The target is a response regulator receiver domain-containing protein from Algoriphagus, which may be one domain of a longer chain: MGHIHILLVEDNEGDILLMNEALLKRPSVKKVSIAKNGQDGIDFVNKEKSFQAAETPDLIILDINLPLKNGYEVLKALKGSEKTRMIPIIVFTTSSTIKDVDKSYEALANLFVSKPSNIEEIEQAVDSLERFWTGLIKLHSNPD

The starting binder is an 85-residue minibinder: MTNKERLEMIIDFAKDLKEEYETDPEKKELYYLVYRVQLKYAIFRIKQVKEEAEKKKDKDEEFIKNLDEALEILEKLLEELEKDQ

Structures and binding effects here are all computed, not measured, so experiments could tell a different story.

The first step makes two edits to the binder, Ile10→Gln and Phe63→Leu. Predicted binding affinity following the pair turns out far lower, so the starting design remains the baseline. Ile10, in helix 1, sits against the target's Gly135 and Leu136, while Phe63, in helix 3, touches the target's Ser141. With both changed, the model no longer settles on a reliable placement, so there are no new contacts to read. Gln's polar amide probably suits the Leu136 surface less well than Ile does, but the two edits can't be separated here.

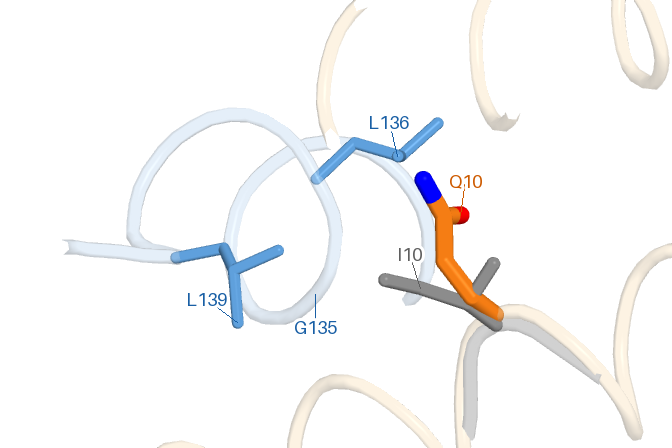
Ile10→Gln laid onto the earlier design's pose, with the old side chain in gray, the new one in orange and target residues Gly135, Leu136 and Leu139 in blue. Here and below, any dashes link polar atoms that lie close in one sampled model; some don't hold up in repeat predictions, and the text doesn't count them.

The second step combines Asn3→Trp in helix 1 with Lys56→Asn in a loop. For the binder in complex with the target, this double variant is predicted to be an affinity-reducing change, and the baseline stays put. Asn3 starts out in a web of hydrogen bonds with the target's His140, Asn142 and Asp144, and Lys56 hydrogen-bonds to Asn142. The variant again gives no dependable pose. A likely factor is that Trp is far bulkier than Asn and can't replace its amide's hydrogen bonding, though Lys56→Asn may share the blame.

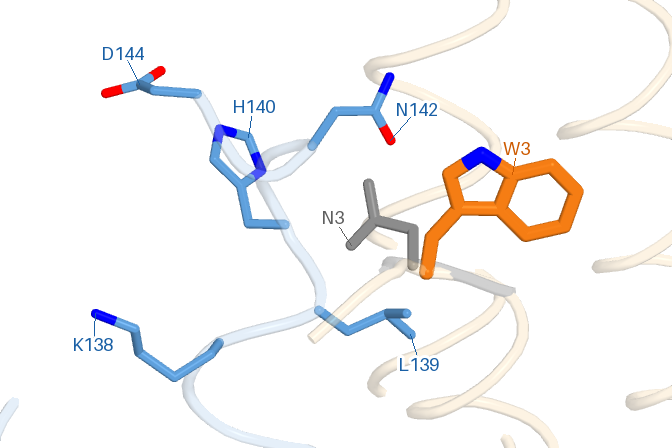
Asn3→Trp beside target residues Lys138, Leu139, His140, Asn142 and Asp144.

Step three is a single edit in helix 2, Leu30→Phe. The modelled grip of this variant on the target tightens, and Phe30 goes into the baseline. Leu30 touches only the target's Ser114. Phe30 still does, and also reaches Ile98 and Val113. The larger aromatic ring plausibly covers more of this greasy patch, and since the edit is alone, the predicted gain belongs to it.

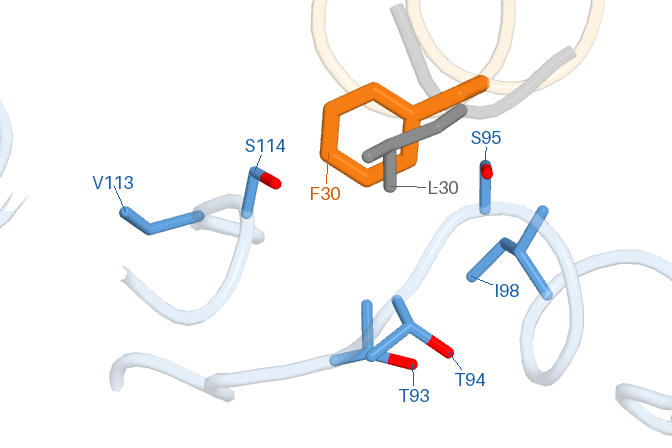
Leu30→Phe, with target residues Thr93, Thr94, Ser95, Ile98, Val113 and Ser114.

Step four pairs Met9→Ile in helix 1 with Val34→Gln in helix 2. Predicted binding affinity following the two edits turns out higher, so both are carried forward. Ile9 keeps Met9's contacts with the target's Arg131 and Thr134 and adds Gly135. Val34 had rested on the target's Phe112; Gln34's side chain instead hydrogen-bonds to Phe112's backbone, and Phe30 now touches Phe112 too. Gln can form a hydrogen bond that Val's side chain can't, which may help, but nothing here shows how the gain divides between the edits.

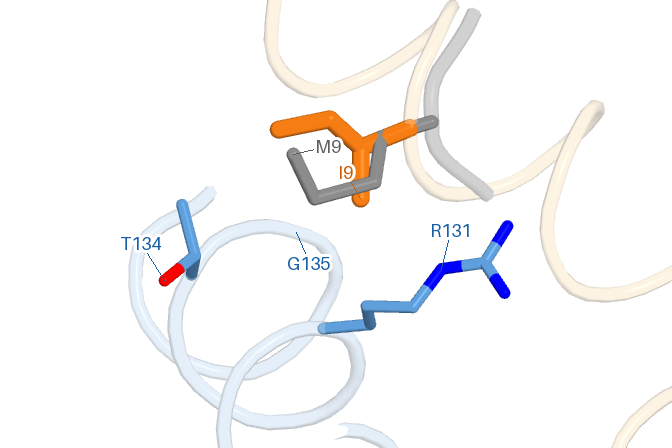
Met9→Ile next to target residues Arg131, Thr134 and Gly135.

Step five makes two edits in helix 2, Leu33→Gln and Glu52→Pro. For the binder in complex with the target, the double variant is predicted to be an affinity-neutral change, and the baseline is kept. Leu33 contacts the target's Ile98, Glu106 and Phe112, whereas Gln33 holds only Ile98. Meanwhile Pro52 sits more firmly against Ser141 than Glu52 did. One shift may offset the other, but the contacts don't settle it.

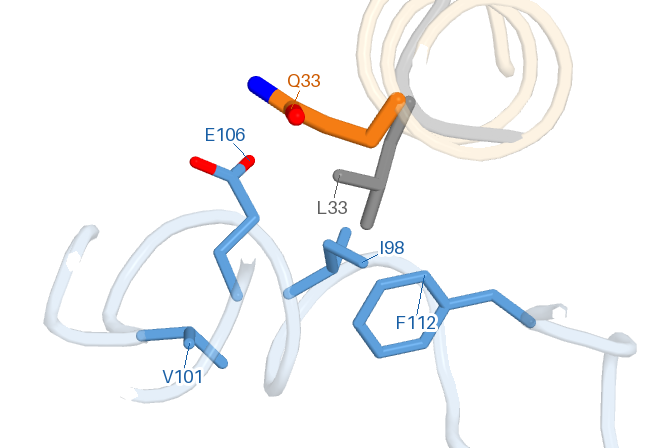
Leu33→Gln, with target residues Ile98, Val101, Glu106 and Phe112.

Step six is Ala42→Gln, also in helix 2. The predicted grip of this variant on the target neither tightens nor loosens, so Ala42 stays. Both side chains rest on the target's Leu136. Around them, the binder's Tyr41 picks up Ile137, while Arg45 loses its hydrogen bond to Leu136's backbone. That looks like a trade: Gln is longer than Ala, yet its extra length brings no new contact of its own.

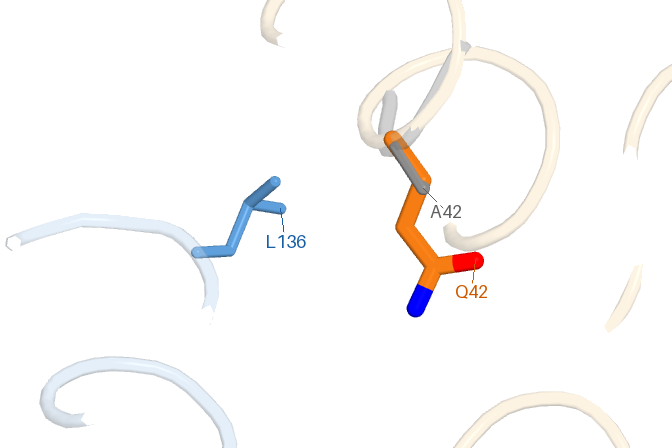
Ala42→Gln against target residue Leu136.

Step seven joins Ile9→Trp in helix 1 with Val37→Gly in helix 2. Predicted binding affinity following this pair turns out far lower, and neither edit is kept. Ile9 has been touching the target's Arg131, Thr134 and Gly135; Trp9 only grazes the first two. Val37 sits on Asn110 and Phe112, and Gly37 leaves just faint contact with Asn110 and Leu111. Gly has no side chain to fill Val's place, which probably hurts, but the loss can't be assigned to one edit.

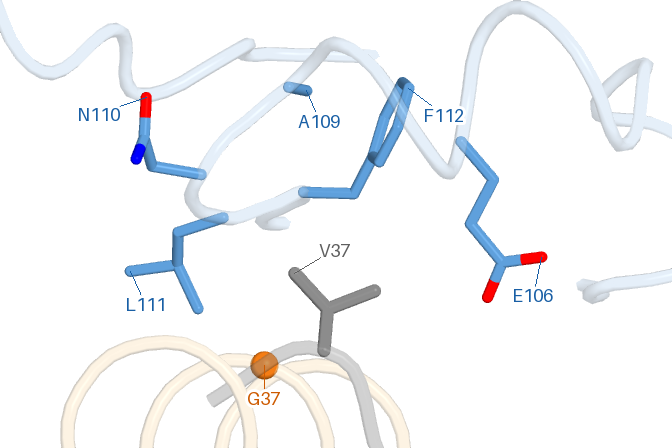
Val37→Gly, with target residues Glu106, Ala109, Asn110, Leu111 and Phe112.

Step eight is Asp12→Phe in helix 1. For the binder in complex with the target, this variant is predicted to be an affinity-reducing change, so Asp12 stays in the baseline. Asp12 makes a hydrogen bond to the target's Arg131 through its backbone, and Phe12 has no lasting contact. The neighboring Phe13 also swaps Ser128 and Arg131 for Phe132, and Met1 lets go of Thr134. Replacing a small acid with a large greasy ring near a positively charged Arg is plausibly a poor exchange.

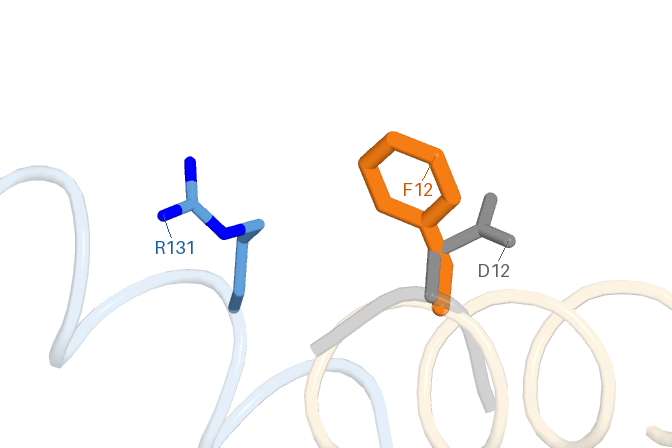
Asp12→Phe near target residue Arg131.

Step nine returns to helix 1 with Ile10→Asn. The predicted grip of this variant on the target loosens badly, and the baseline keeps Ile10. That side chain rests on the target's Gly135 and Leu136, but with Asn10 the model finds no trustworthy arrangement. This time the edit is alone, so the predicted loss is its own. Asn's polar amide has no greasy part to offer Leu136, a likely reason.

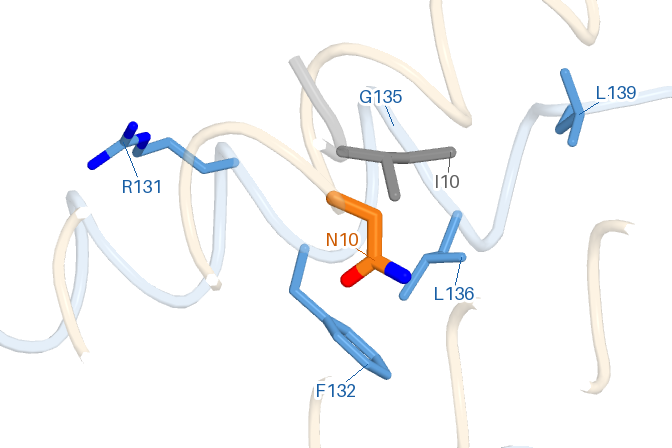
Ile10→Asn laid onto the earlier design's pose, with target residues Arg131, Phe132, Gly135, Leu136 and Leu139.

Step ten tries Ile10→Thr. Predicted binding affinity following this edit turns out higher, and Thr10 joins the baseline. Its side chain hydrogen-bonds to the backbone of the target's Gly135 and still touches Leu136. Thr carries both a hydroxyl and a methyl group, so it can plausibly serve both neighbors, whereas Asn and Gln bring a polar amide instead.

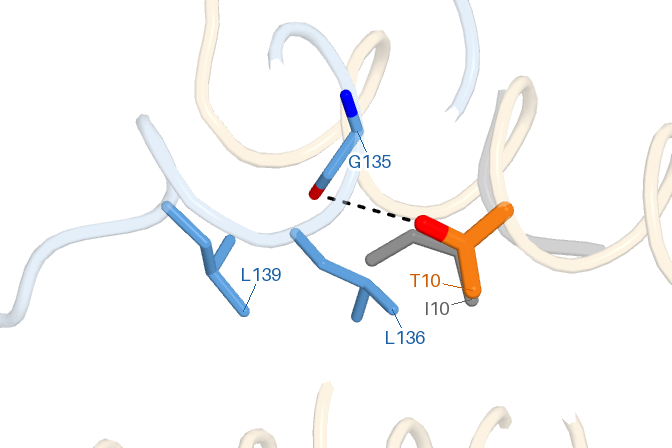
Ile10→Thr beside target residues Gly135, Leu136 and Leu139.

Step eleven is Arg6→Pro, one turn earlier in helix 1. For the binder in complex with the target, this variant is predicted to be a strongly affinity-reducing change, and Arg6 is retained. Arg6 hydrogen-bonds to the backbone of the target's Thr134 and lies along Gly135, Lys138 and Leu139, despite sharing Lys138's positive charge. Pro6 keeps only Gly135, and Asn3 loses its hold on Leu139 and His140. Pro is short and tends to disrupt helices, which could explain both losses.

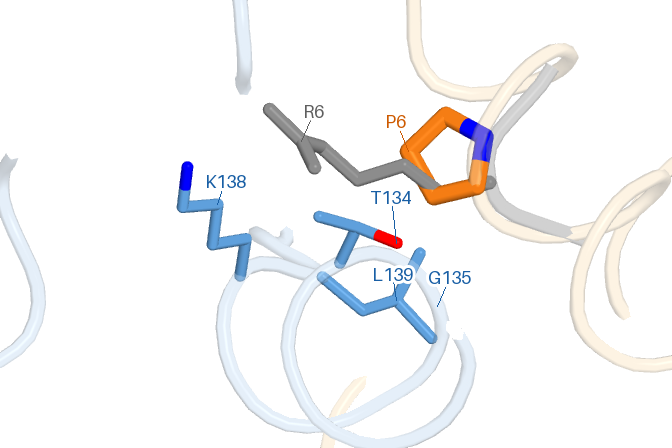
Arg6→Pro, with target residues Thr134, Gly135, Lys138 and Leu139.

Step twelve combines Gln38→Tyr in helix 2 with Lys56→Glu in the loop. The predicted grip of this double variant on the target tightens, so both edits enter the baseline. Tyr38 keeps Gln38's contacts with the target's Leu111 and Phe132 and adds Leu136, which Ile46 now touches as well. Glu56 trades Ser141 and Asn142 for a hydrogen bond to His140, while Asn3 gives up some contacts. Tyr's broad aromatic ring suits these greasy neighbors, though the pair doesn't reveal which edit matters more.

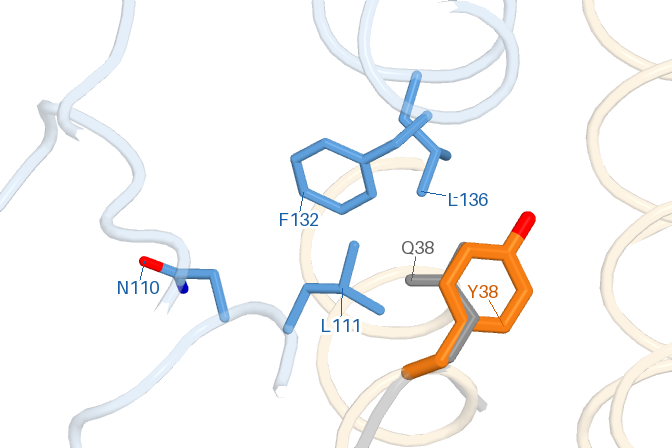
Gln38→Tyr among target residues Asn110, Leu111, Phe132 and Leu136.

Step thirteen pairs Glu29→Pro with Phe30→Trp, both in helix 2. Predicted binding affinity following these edits turns out unchanged, and the baseline stands. Trp30 touches the same target residues as Phe30: Thr93, Ile98, Phe112, Val113 and Ser114. Glu29's faint contact with Ile98 and Lys99 disappears. The bigger ring finds nothing new to cover, which fits the flat result.

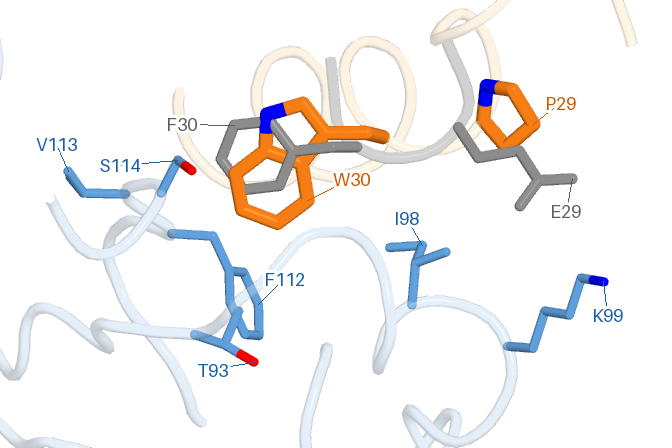
Phe30→Trp and Glu29→Pro, with target residues Thr93, Ile98, Lys99, Phe112, Val113 and Ser114.

Step fourteen is Glu56→Gln in the loop. For the binder in complex with the target, this variant is predicted to be an affinity-neutral change, so Glu56 remains. Glu56 hydrogen-bonds to the target's His140; Gln56 does so to Asn142 instead. Either side chain can hydrogen-bond, and the negative charge doesn't seem essential here.

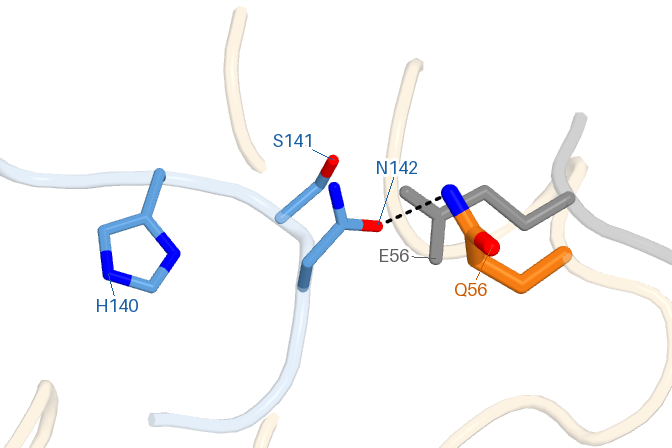
Glu56→Gln near target residues His140, Ser141 and Asn142.

Step fifteen makes the edits Arg6→Met and Gln34→Asn. The predicted grip of this double variant on the target loosens, and neither is adopted. Met6 still lies on the target's Gly135, Lys138 and Leu139 but loses Arg6's hydrogen bond to Thr134's backbone, which Met's side chain can't replace. Asn34 keeps the hydrogen bond to Phe112's backbone. That points toward position 6, but without proof, since Phe30 also loses Ser114.

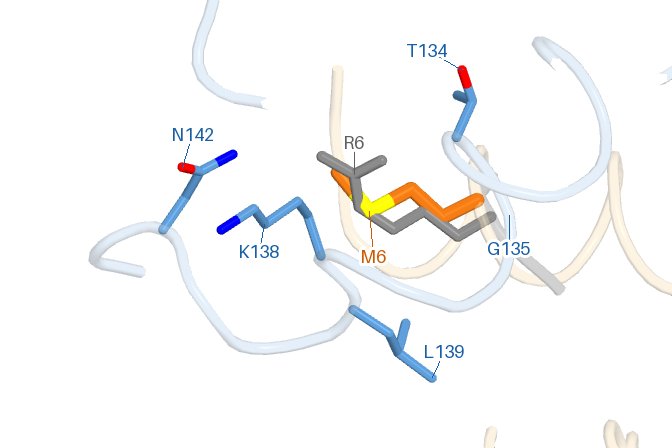
Arg6→Met, with target residues Thr134, Gly135, Lys138, Leu139 and Asn142.

Step sixteen has two edits in helix 2, Gln34→Val and Val37→Ala. Predicted binding affinity following them turns out lower, so the baseline keeps Gln34 and Val37. Val34 touches the target's Phe112 but has no hydrogen bond to its backbone. Ala37 holds Phe112 and loses Asn110, as might be expected of a smaller side chain. Either change could contribute.

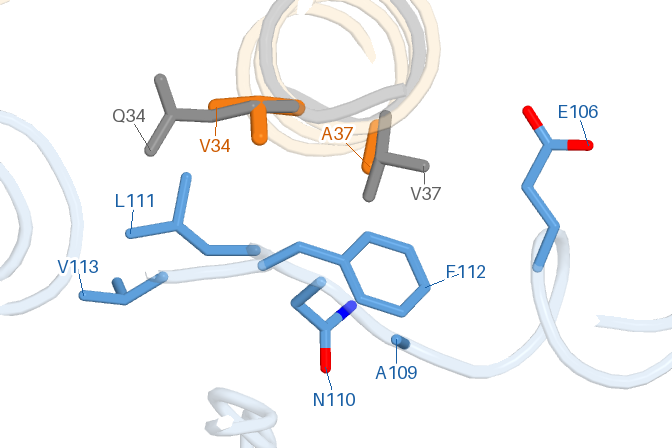
Val37→Ala and Gln34→Val, with target residues Glu106, Ala109, Asn110, Leu111, Phe112 and Val113.

Step seventeen is Tyr38→Ile. For the binder in complex with the target, this variant is predicted to be an affinity-reducing change, and Tyr38 stays. Ile38 still meets the target's Leu111 and Phe132 but not Leu136, and Ile46 loses Leu136 too. Ile is greasy but smaller and not aromatic, so reach probably matters here as well as oiliness.

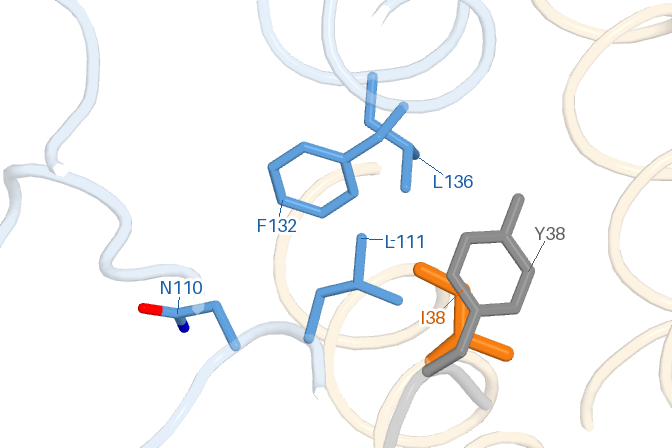
Tyr38→Ile, with target residues Asn110, Leu111, Phe132 and Leu136.

Step eighteen is Leu33→Ile. The predicted grip of this variant on the target neither tightens nor loosens, and the baseline is unaltered. Both residues touch the target's Ile98, Glu106 and Phe112. They are the same size and equally greasy, so a neutral result is unsurprising.

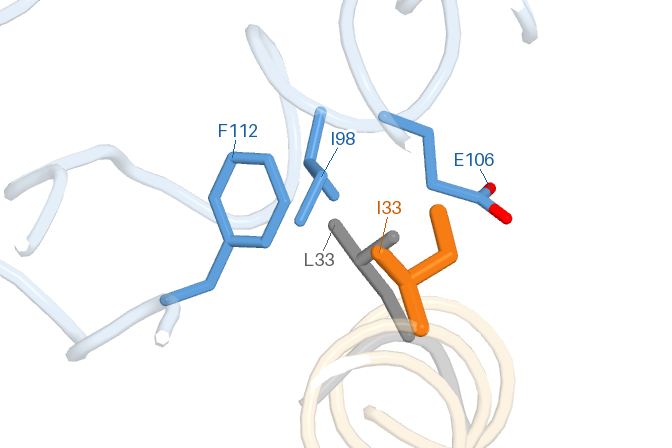
Leu33→Ile beside target residues Ile98, Glu106 and Phe112.

Step nineteen is Ile9→Pro in helix 1. Predicted binding affinity following this edit turns out far lower, and Ile9 is kept. Ile9 rests on the target's Arg131 and Gly135, while Pro9 barely meets Gly135. Met1 and Asn3 lose contacts nearby, and new ones from Arg6 and Glu56 don't make up for it. A helix-disrupting Pro is again a plausible cause.

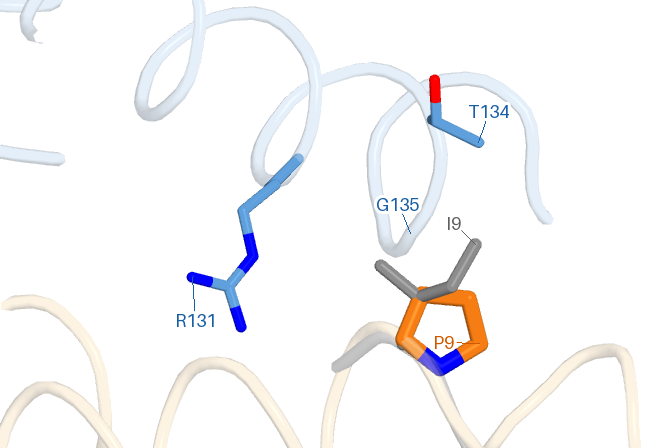
Ile9→Pro, with target residues Arg131, Thr134 and Gly135.

The overall best is therefore the design from step twelve, carrying Met9→Ile, Ile10→Thr, Leu30→Phe, Val34→Gln, Gln38→Tyr and Lys56→Glu. It is predicted to bind far more strongly than the start: MTNKERLEITIDFAKDLKEEYETDPEKKEFYYLQYRVYLKYAIFRIKQVKEEAEKEKDKDEEFIKNLDEALEILEKLLEELEKDQ

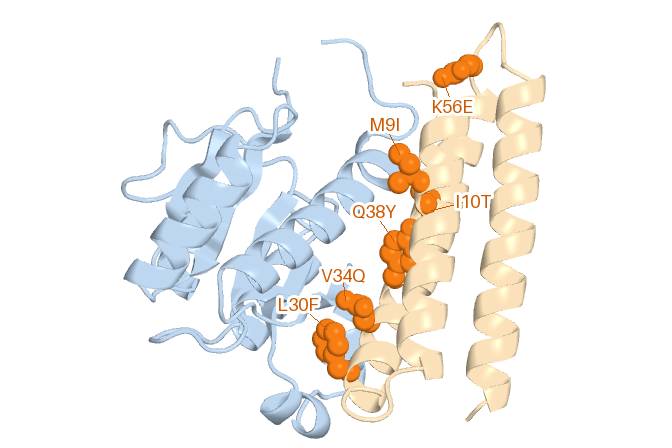
The whole final complex, with the target in pale blue, the binder in pale orange and the side chains that differ from the start as orange spheres.

So what does this target want from a binder? In helix 1, the predictions favor Thr at position 10, where it can hydrogen-bond to Gly135's backbone and still touch Leu136; Asn fails badly there, and Gln does too, though in a pair. Ile suits position 9. Arg6 looks worth keeping for its hydrogen bond to Thr134's backbone. Avoid Pro at positions 6 and 9, and a bulky greasy residue at 12.

In helix 2, favor a large aromatic at 30, over Ile98, Val113 and Ser114, and Tyr at 38, against Leu111, Phe132 and Leu136. Gln34, with its hydrogen bond to Phe112's backbone, and Val37 both look useful, but the evidence comes only from paired edits. Positions 33 and 42 seem tolerant, as does the choice between Glu and Gln at 56. The salt bridges from Asp16 to the target's Arg131 and from Arg36 to its Glu106 persist in the final model, as do Arg45's hydrogen bonds to the backbone around Leu136. None of those three was edited, so keeping them is sensible caution rather than a tested lesson.